# Nanobody design against the Mycolicibacterium 10 kDa chaperonin

Target, the 10 kDa chaperonin from Mycolicibacterium: MTEQMLPLEPMGDYLLGEDRGNDNCPTSLVLPDEFKHPYLARVLAIGPKVQSEKLVKDVTVVFKEKAAVEVYVESKHYLLIREGDVIACLIR

Starting nanobody (VHH), numbered sequentially rather than by an antibody scheme: QVQLVESGGGVVQTGDSLMLSCTVSGHTFTRYSAGWFRQTPRKQREFVAAIGSDPAVPIYGNSVKGRFTVSRDNAKNMVYLRMNSLKPEDTAVYFCAVREGGLLGYWIVEKYDYWGQGTQVTVSS

The predicted pose of the binder on its target:
Amino acid sequence: MTEQMLPLEPMGDYLLGEDRGNDNCPTSLVLPDEFKHPYLARVLAIGPKVQSEKLVKDVTVVFKEKAAVEVYVESKHYLLIREGDVIACLIR
Amino acid sequence: QVQLVESGGGVVQTGDSLMLSCTVSGHTFTRYSAGWFRQTPRKQREFVAAIGSDPAVPIYGNSVKGRFTVSRDNAKNMVYLRMNSLKPEDTAVYFCAVREGGLLGYWIVEKYDYWGQGTQVTVSS
Repeated sequence: MTEQMLPLEPMGDYLLGEDRGNDNCPTSLVLPDEFKHPYLARVLAIGPKVQSEKLVKDVTVVFKEKAAVEVYVESKHYLLIREGDVIACLIR
Repeated sequence: QVQLVESGGGVVQTGDSLMLSCTVSGHTFTRYSAGWFRQTPRKQREFVAAIGSDPAVPIYGNSVKGRFTVSRDNAKNMVYLRMNSLKPEDTAVYFCAVREGGLLGYWIVEKYDYWGQGTQVTVSS
């Protein structure tokens, strides 16, 4: 089986994510004022120490702006987010 | 204090190409990521494209991906938006903007500190 090749592999309890922008945000998502704009990432990969069963590939997570580490590889923008900084997973 | 001036707007036909330019004043251009937004009278500003500073990584809105190309020239303090295969839906005022930091939240208008006045692009059917 050929997996999509990613340029990074998250370590520890990090998630590797793709910044989703507002293109796929559910219209019913309502956040407190401190999250005036939802920061959303689609999970691309999870680190070996991620424990939550809800954090799997392709899930969209909500996170705080300051919690993400931005990474640029091969002309692509990625995010590294600790499991503990995830606020919510969007359940469809 | 940073000032931005867009140019290159105009009236074109469906299928045409057009290149917008944005001149960014000041000595700190290389510290900024840049973005292009567009607005019609009935809607809020829509994200079009953004480009980081170092590295100059582009990001595109889904409606323009594959048709538009954003680029920058740090020596000239310029940001460009090449628009190919234009459609009537692309008709809008196009704004150039810059922000400090990376591209997290690239679609968020409030993250951009300085804005140009906009340039009109009209695509006839």

All structures here are computed, so every effect on binding is a prediction rather than a measurement.

## CDR2 and CDR3 around target E70 and Y72

The first variant is L103I/I108M. In the binder's CDR3, L103 makes backbone hydrogen bonds to target E70 and Y72 and rests against Y72 and H77, while binder I108 lies on target H37 and Y39. The variant scores far below the starting design and has no reliable placement on the target. Branching next to the backbone at 103 may disturb the hydrogen bonds, but either mutation could be responsible.

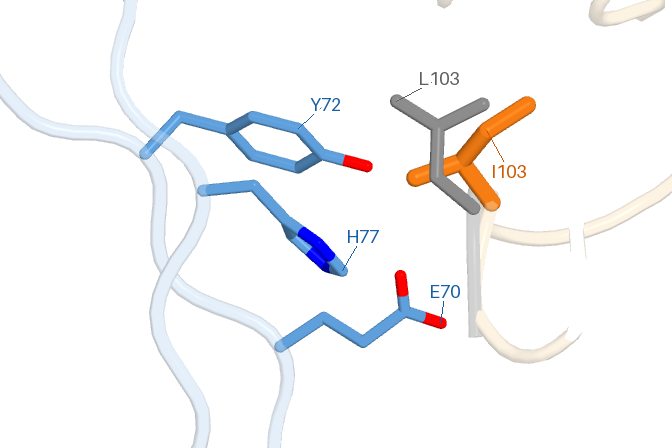
L103I beside target E70, Y72 and H77, with the old side chain in gray, the new one in orange and target residues in blue. Each close-up shows one of several predicted models, with close polar atoms joined by dashes; the text goes by what most predictions agree on, which may be fewer bonds.

V57N changes a CDR2 valine that touches target Y72, S75 and K76. The modelled interface deteriorates sharply, leaving the binding mode uncertain. Asparagine is similar in size, so the likely cost is burying a polar amide against the tyrosine ring.

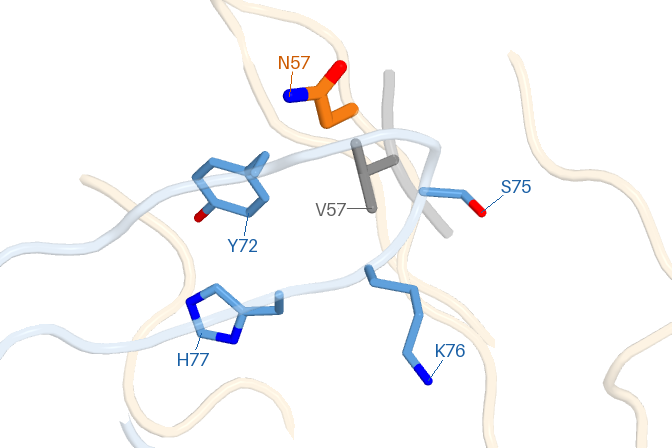
V57N with target Y72, S75, K76 and H77.

L103F/L104Q alters binder L103, on target Y72 and H77, along with its neighbor. Binder L104 sits among target Y39, F63, E65, E70 and L79, its backbone bonded to E70. The pair scores far below the start, and no convincing complex emerges. Phenylalanine may be too bulky, or glutamine too polar for a partly hydrophobic pocket.

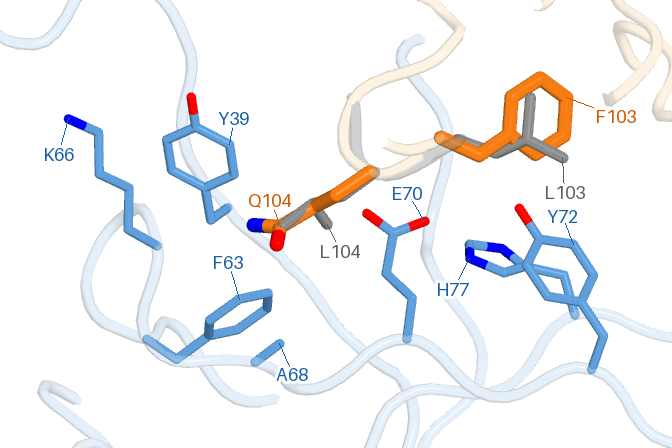
L103F/L104Q among target residues including Y39, F63, E70, Y72 and H77.

## The surface around target D19, Y39 and E65

In P58Q/G105L, both original residues are marginal contacts: binder P58 grazes target S75, and binder G105 brushes target D19 and Y39. The modelled interface deteriorates severely, with no dependable geometry to inspect. Proline and glycine both influence backbone shape, so these residues may matter more for loop conformation than for direct contact.

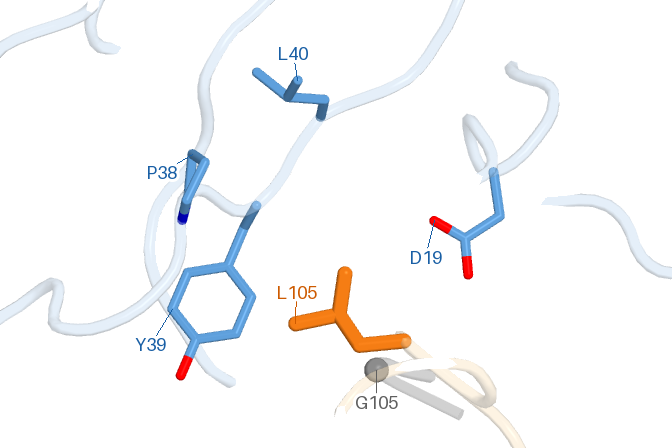
G105L near target D19, P38, Y39 and L40.

Y106L replaces a CDR3 tyrosine that leans on target D19. It scores below the start, and its position on the target is unresolved. A plausible reason is that leucine offers no polar group to the acidic aspartate.

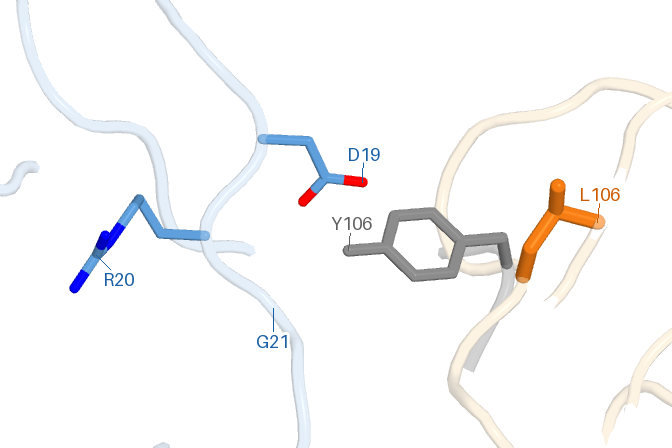
Y106L with target D19, R20 and G21.

L103P/K111G changes the binder leucine whose backbone bonds to target E70 and Y72, and the lysine that forms a salt bridge with target E65. This variant scores far below the start, without a trustworthy bound structure. Proline has no backbone NH to donate and glycine has no charge, so either could remove a useful interaction.

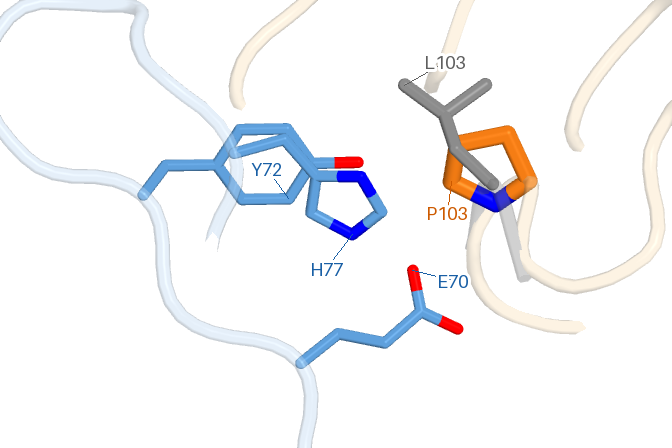
L103P beside target E70, Y72 and H77.

G105V alone gives a side chain to the binder glycine that skims target D19 and Y39. The modelled interface deteriorates greatly, and the nanobody finds no clear placement. There may be no room for valine, or the loop may need backbone angles that only glycine readily adopts.

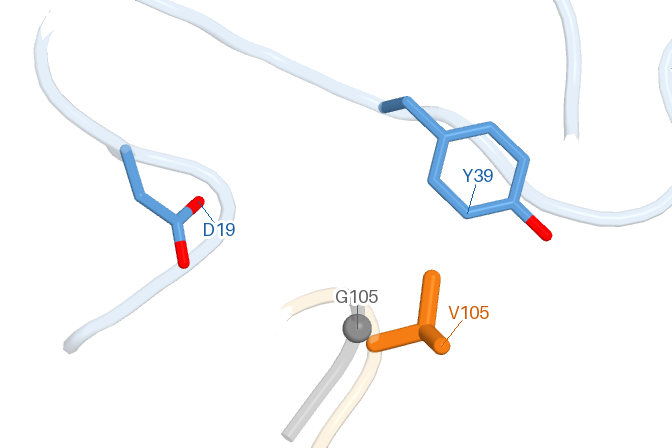
G105V with target D19 and Y39.

K111R exchanges the binder's salt-bridge partner for target E65 for another basic residue. It scores about level with the start, so lysine stays. Arginine keeps the salt bridge and adds a hydrogen bond to target Y39 without evident benefit, which suggests that either positive side chain serves.

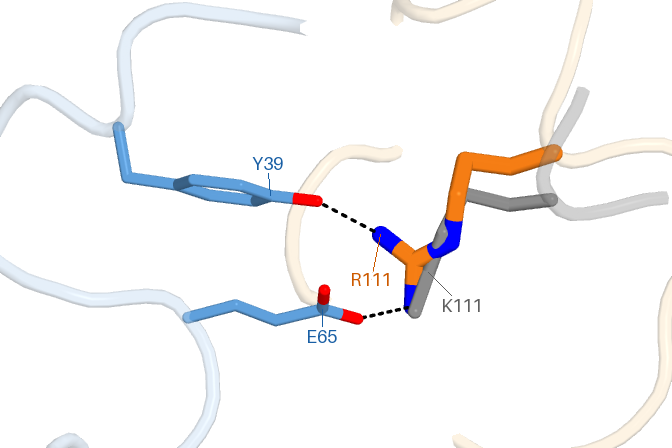
K111R with target Y39 and E65.

## The pocket at target F63 and the nearby Y72 ring

L104H/E110D mutates the binder leucine nestled among target Y39, F63 and L79, and shortens the glutamate that hydrogen bonds to target H37. The result scores far below the start, and its contacts cannot be assigned with confidence. Like glutamine, histidine may be too polar for the pocket, although neither is tried alone and aspartate might also fall short of target H37.

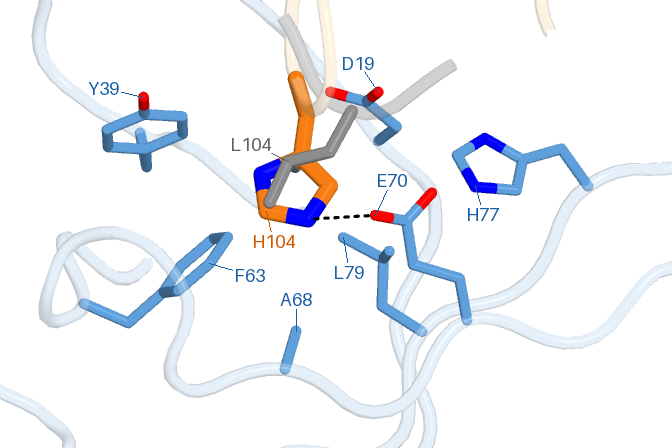
L104H among target residues including Y39, F63, E70 and L79.

G52Y/L104V puts a ring on a CDR2 glycine that has no consistent target contact and trims the same pocket leucine. The modelled interface improves, making this the best design so far, and both mutations carry forward. Binder Y52 now rests on target Y72. Binder V104 keeps target Y39, E65 and E70, including the backbone bond, but no longer reaches F63 or L79. Elsewhere, binder V57, Y106 and W107 gain contact with target H77, G21 and Y39, respectively. The new aromatic contact and a smaller, still nonpolar pocket residue could each help, and their effects cannot be separated.

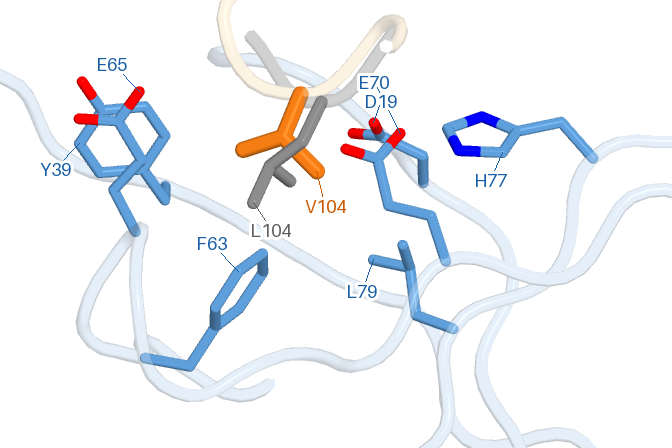
L104V among target residues including Y39, F63, E65, E70 and L79.

Y52W/L103I changes two binder residues that both lie against target Y72, with L103 also backbone-bonded to target E70 and Y72. It scores far below the best design so far and yields no credible arrangement. L103I also appears in the first variant, which casts suspicion on it, but tryptophan could simply be too large at 52.

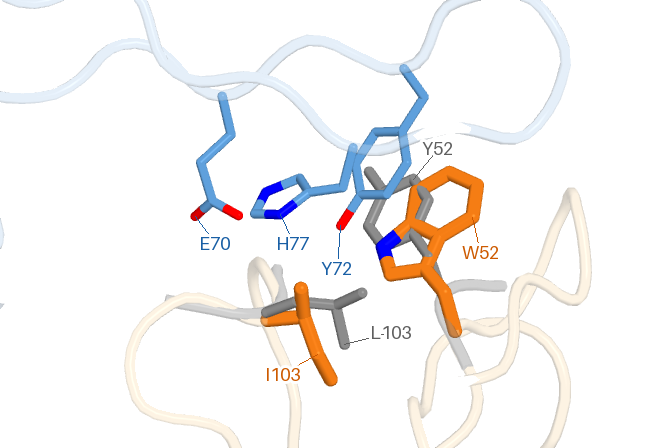
Y52W/L103I around target E70, Y72 and H77.

## CDR3 along target D19–N22 and H37–Y39

I108M, now on its own, replaces the binder isoleucine lying on target H37 and Y39. The modelled interface deteriorates. Methionine reaches the same residues and binder V104 picks up target F63, but binder V57, L103 and W107 lose their packing against target H77, Y72 and Y39, respectively. The stiffer isoleucine may seat the loop better.

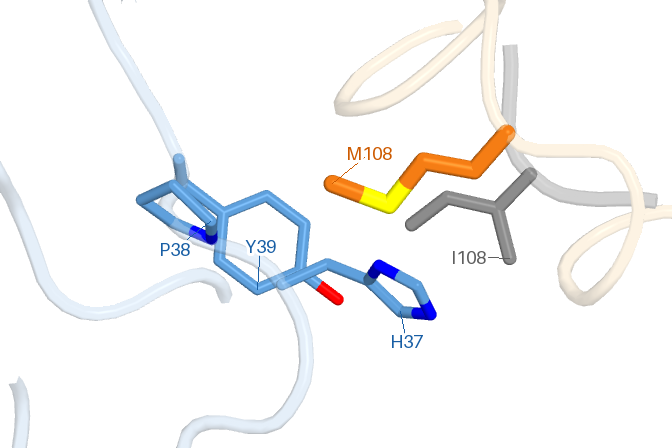
I108M with target H37, P38 and Y39.

G105S/W107N alters the binder glycine just touching target Y39 and the tryptophan spread over target G21, N22 and Y39. This combination scores far below the best design so far, with no well-defined complex. Losing the broad ring, losing glycine's flexibility, or both could account for it.

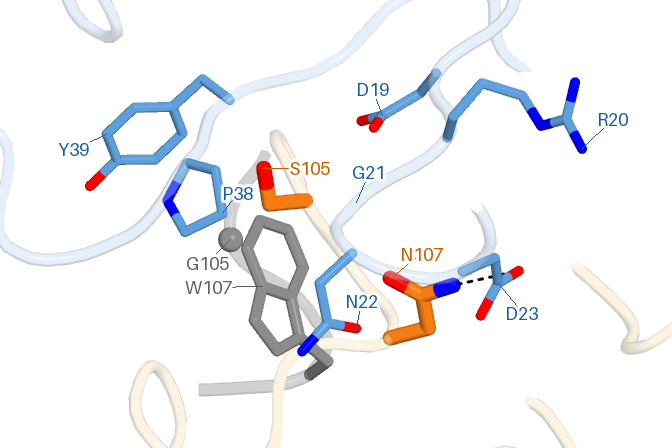
G105S/W107N beside target D19 through D23, P38 and Y39.

W107Y places a smaller aromatic residue over target G21, N22 and Y39. It scores below the best design so far. Tyrosine holds on to target G21 and N22 but not Y39, and binder V57 and L103 lose packing against target H77 and Y72, respectively. Binder V104 gains target F63, and the binder G105 backbone bonds to target D19. These gains apparently do not replace the reach of tryptophan's larger ring.

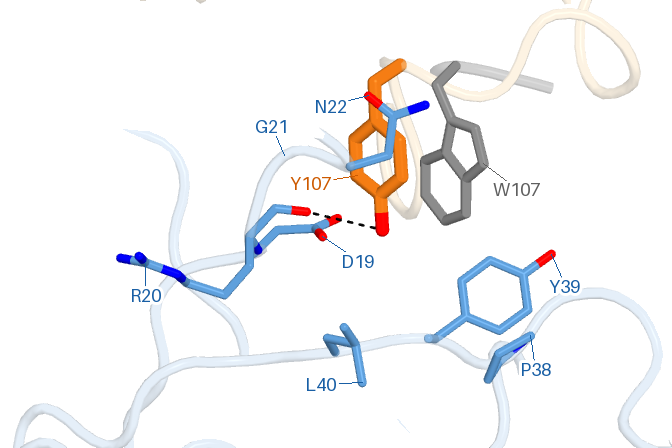
W107Y with target residues including D19, G21, N22 and Y39.

Y52H/W107Y repeats that mutation and also changes the binder tyrosine on target Y72. Relative to the best design so far, the modelled interface deteriorates. Binder H52 touches and hydrogen bonds to target Y72, while binder Y107 shifts onto target D19 and R20, bonding to D19 and the L40 backbone. Further hydrogen bonds join binder G105 to target D19 and binder E110 to target H37. However, binder L103 loses both its packing and its backbone bond with target Y72, and binder V57 leaves target H77. The added polar contacts seem not to offset these losses.

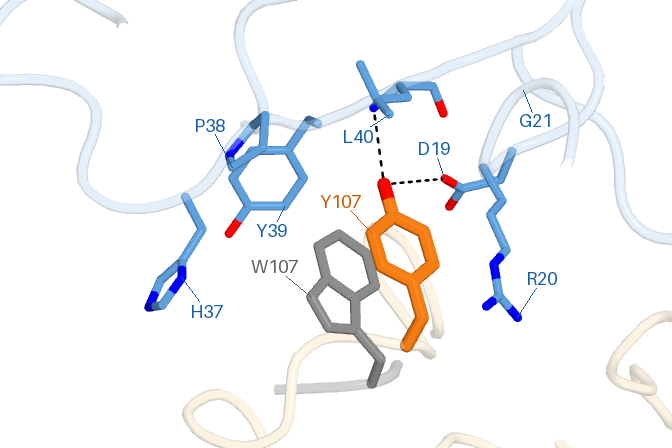
W107Y with target residues including D19, R20, Y39 and L40.

Y106R replaces the binder tyrosine that now contacts target D19 and G21 and hydrogen bonds to the G21 backbone. The variant scores above the best design so far and is kept. Arginine forms a salt bridge with target D19 and a hydrogen bond to its backbone. Binder V104 also regains target F63, but lower-scoring variants do that too. Charge pairing is the likelier cause, and it fits the order at 106: arginine over tyrosine, and tyrosine over leucine.

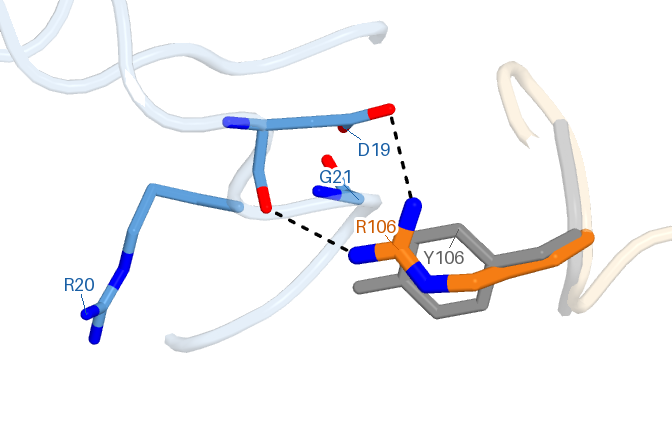
Y106R with target D19, R20 and G21.

## The whole interface

The best design overall is G52Y/L104V/Y106R. It scores far above the start, and its interface is predicted with moderate confidence.

Final sequence: QVQLVESGGGVVQTGDSLMLSCTVSGHTFTRYSAGWFRQTPRKQREFVAAIYSDPAVPIYGNSVKGRFTVSRDNAKNMVYLRMNSLKPEDTAVYFCAVREGGLVGRWIVEKYDYWGQGTQVTVSS

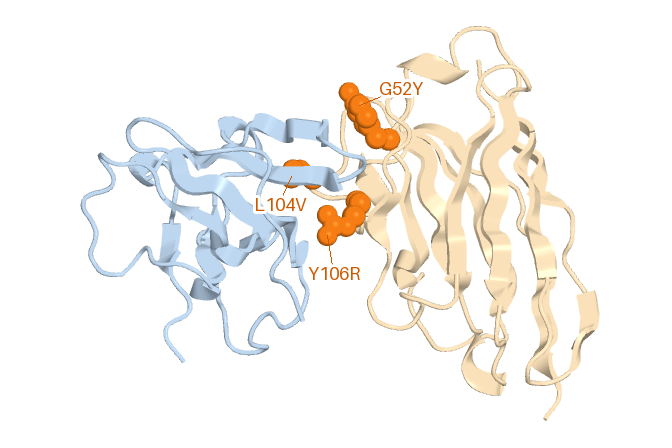
The final complex, with the target in pale blue, the binder in pale orange and the G52Y/L104V/Y106R side chains as orange spheres.

Around target Y72 and H77, the predictions favor aromatic and nonpolar cover from binder Y52, P55, V57, I59 and L103, with backbone bonds from binder 103 and 104 to the target strand carrying E70 and Y72. They favor an aliphatic residue at binder 104, facing target Y39 and F63, though valine's advantage is seen only together with Y52. Binder W107 supplies a broad ring over target G21, N22 and Y39, and binder I108 a branched side chain on target H37 and Y39. The target's acids suit positive partners: arginine at binder 106 for D19, and lysine or arginine at binder 111 for E65.

The single mutations the predictions disfavor are V57N, G105V, Y106L, W107Y and I108M. Replacing binder L103 or making 104 polar also looks risky, though that evidence comes only from paired mutations. More generally, they favor keeping glycine at binder 105 and not trading the packing around target Y72 for extra hydrogen bonds.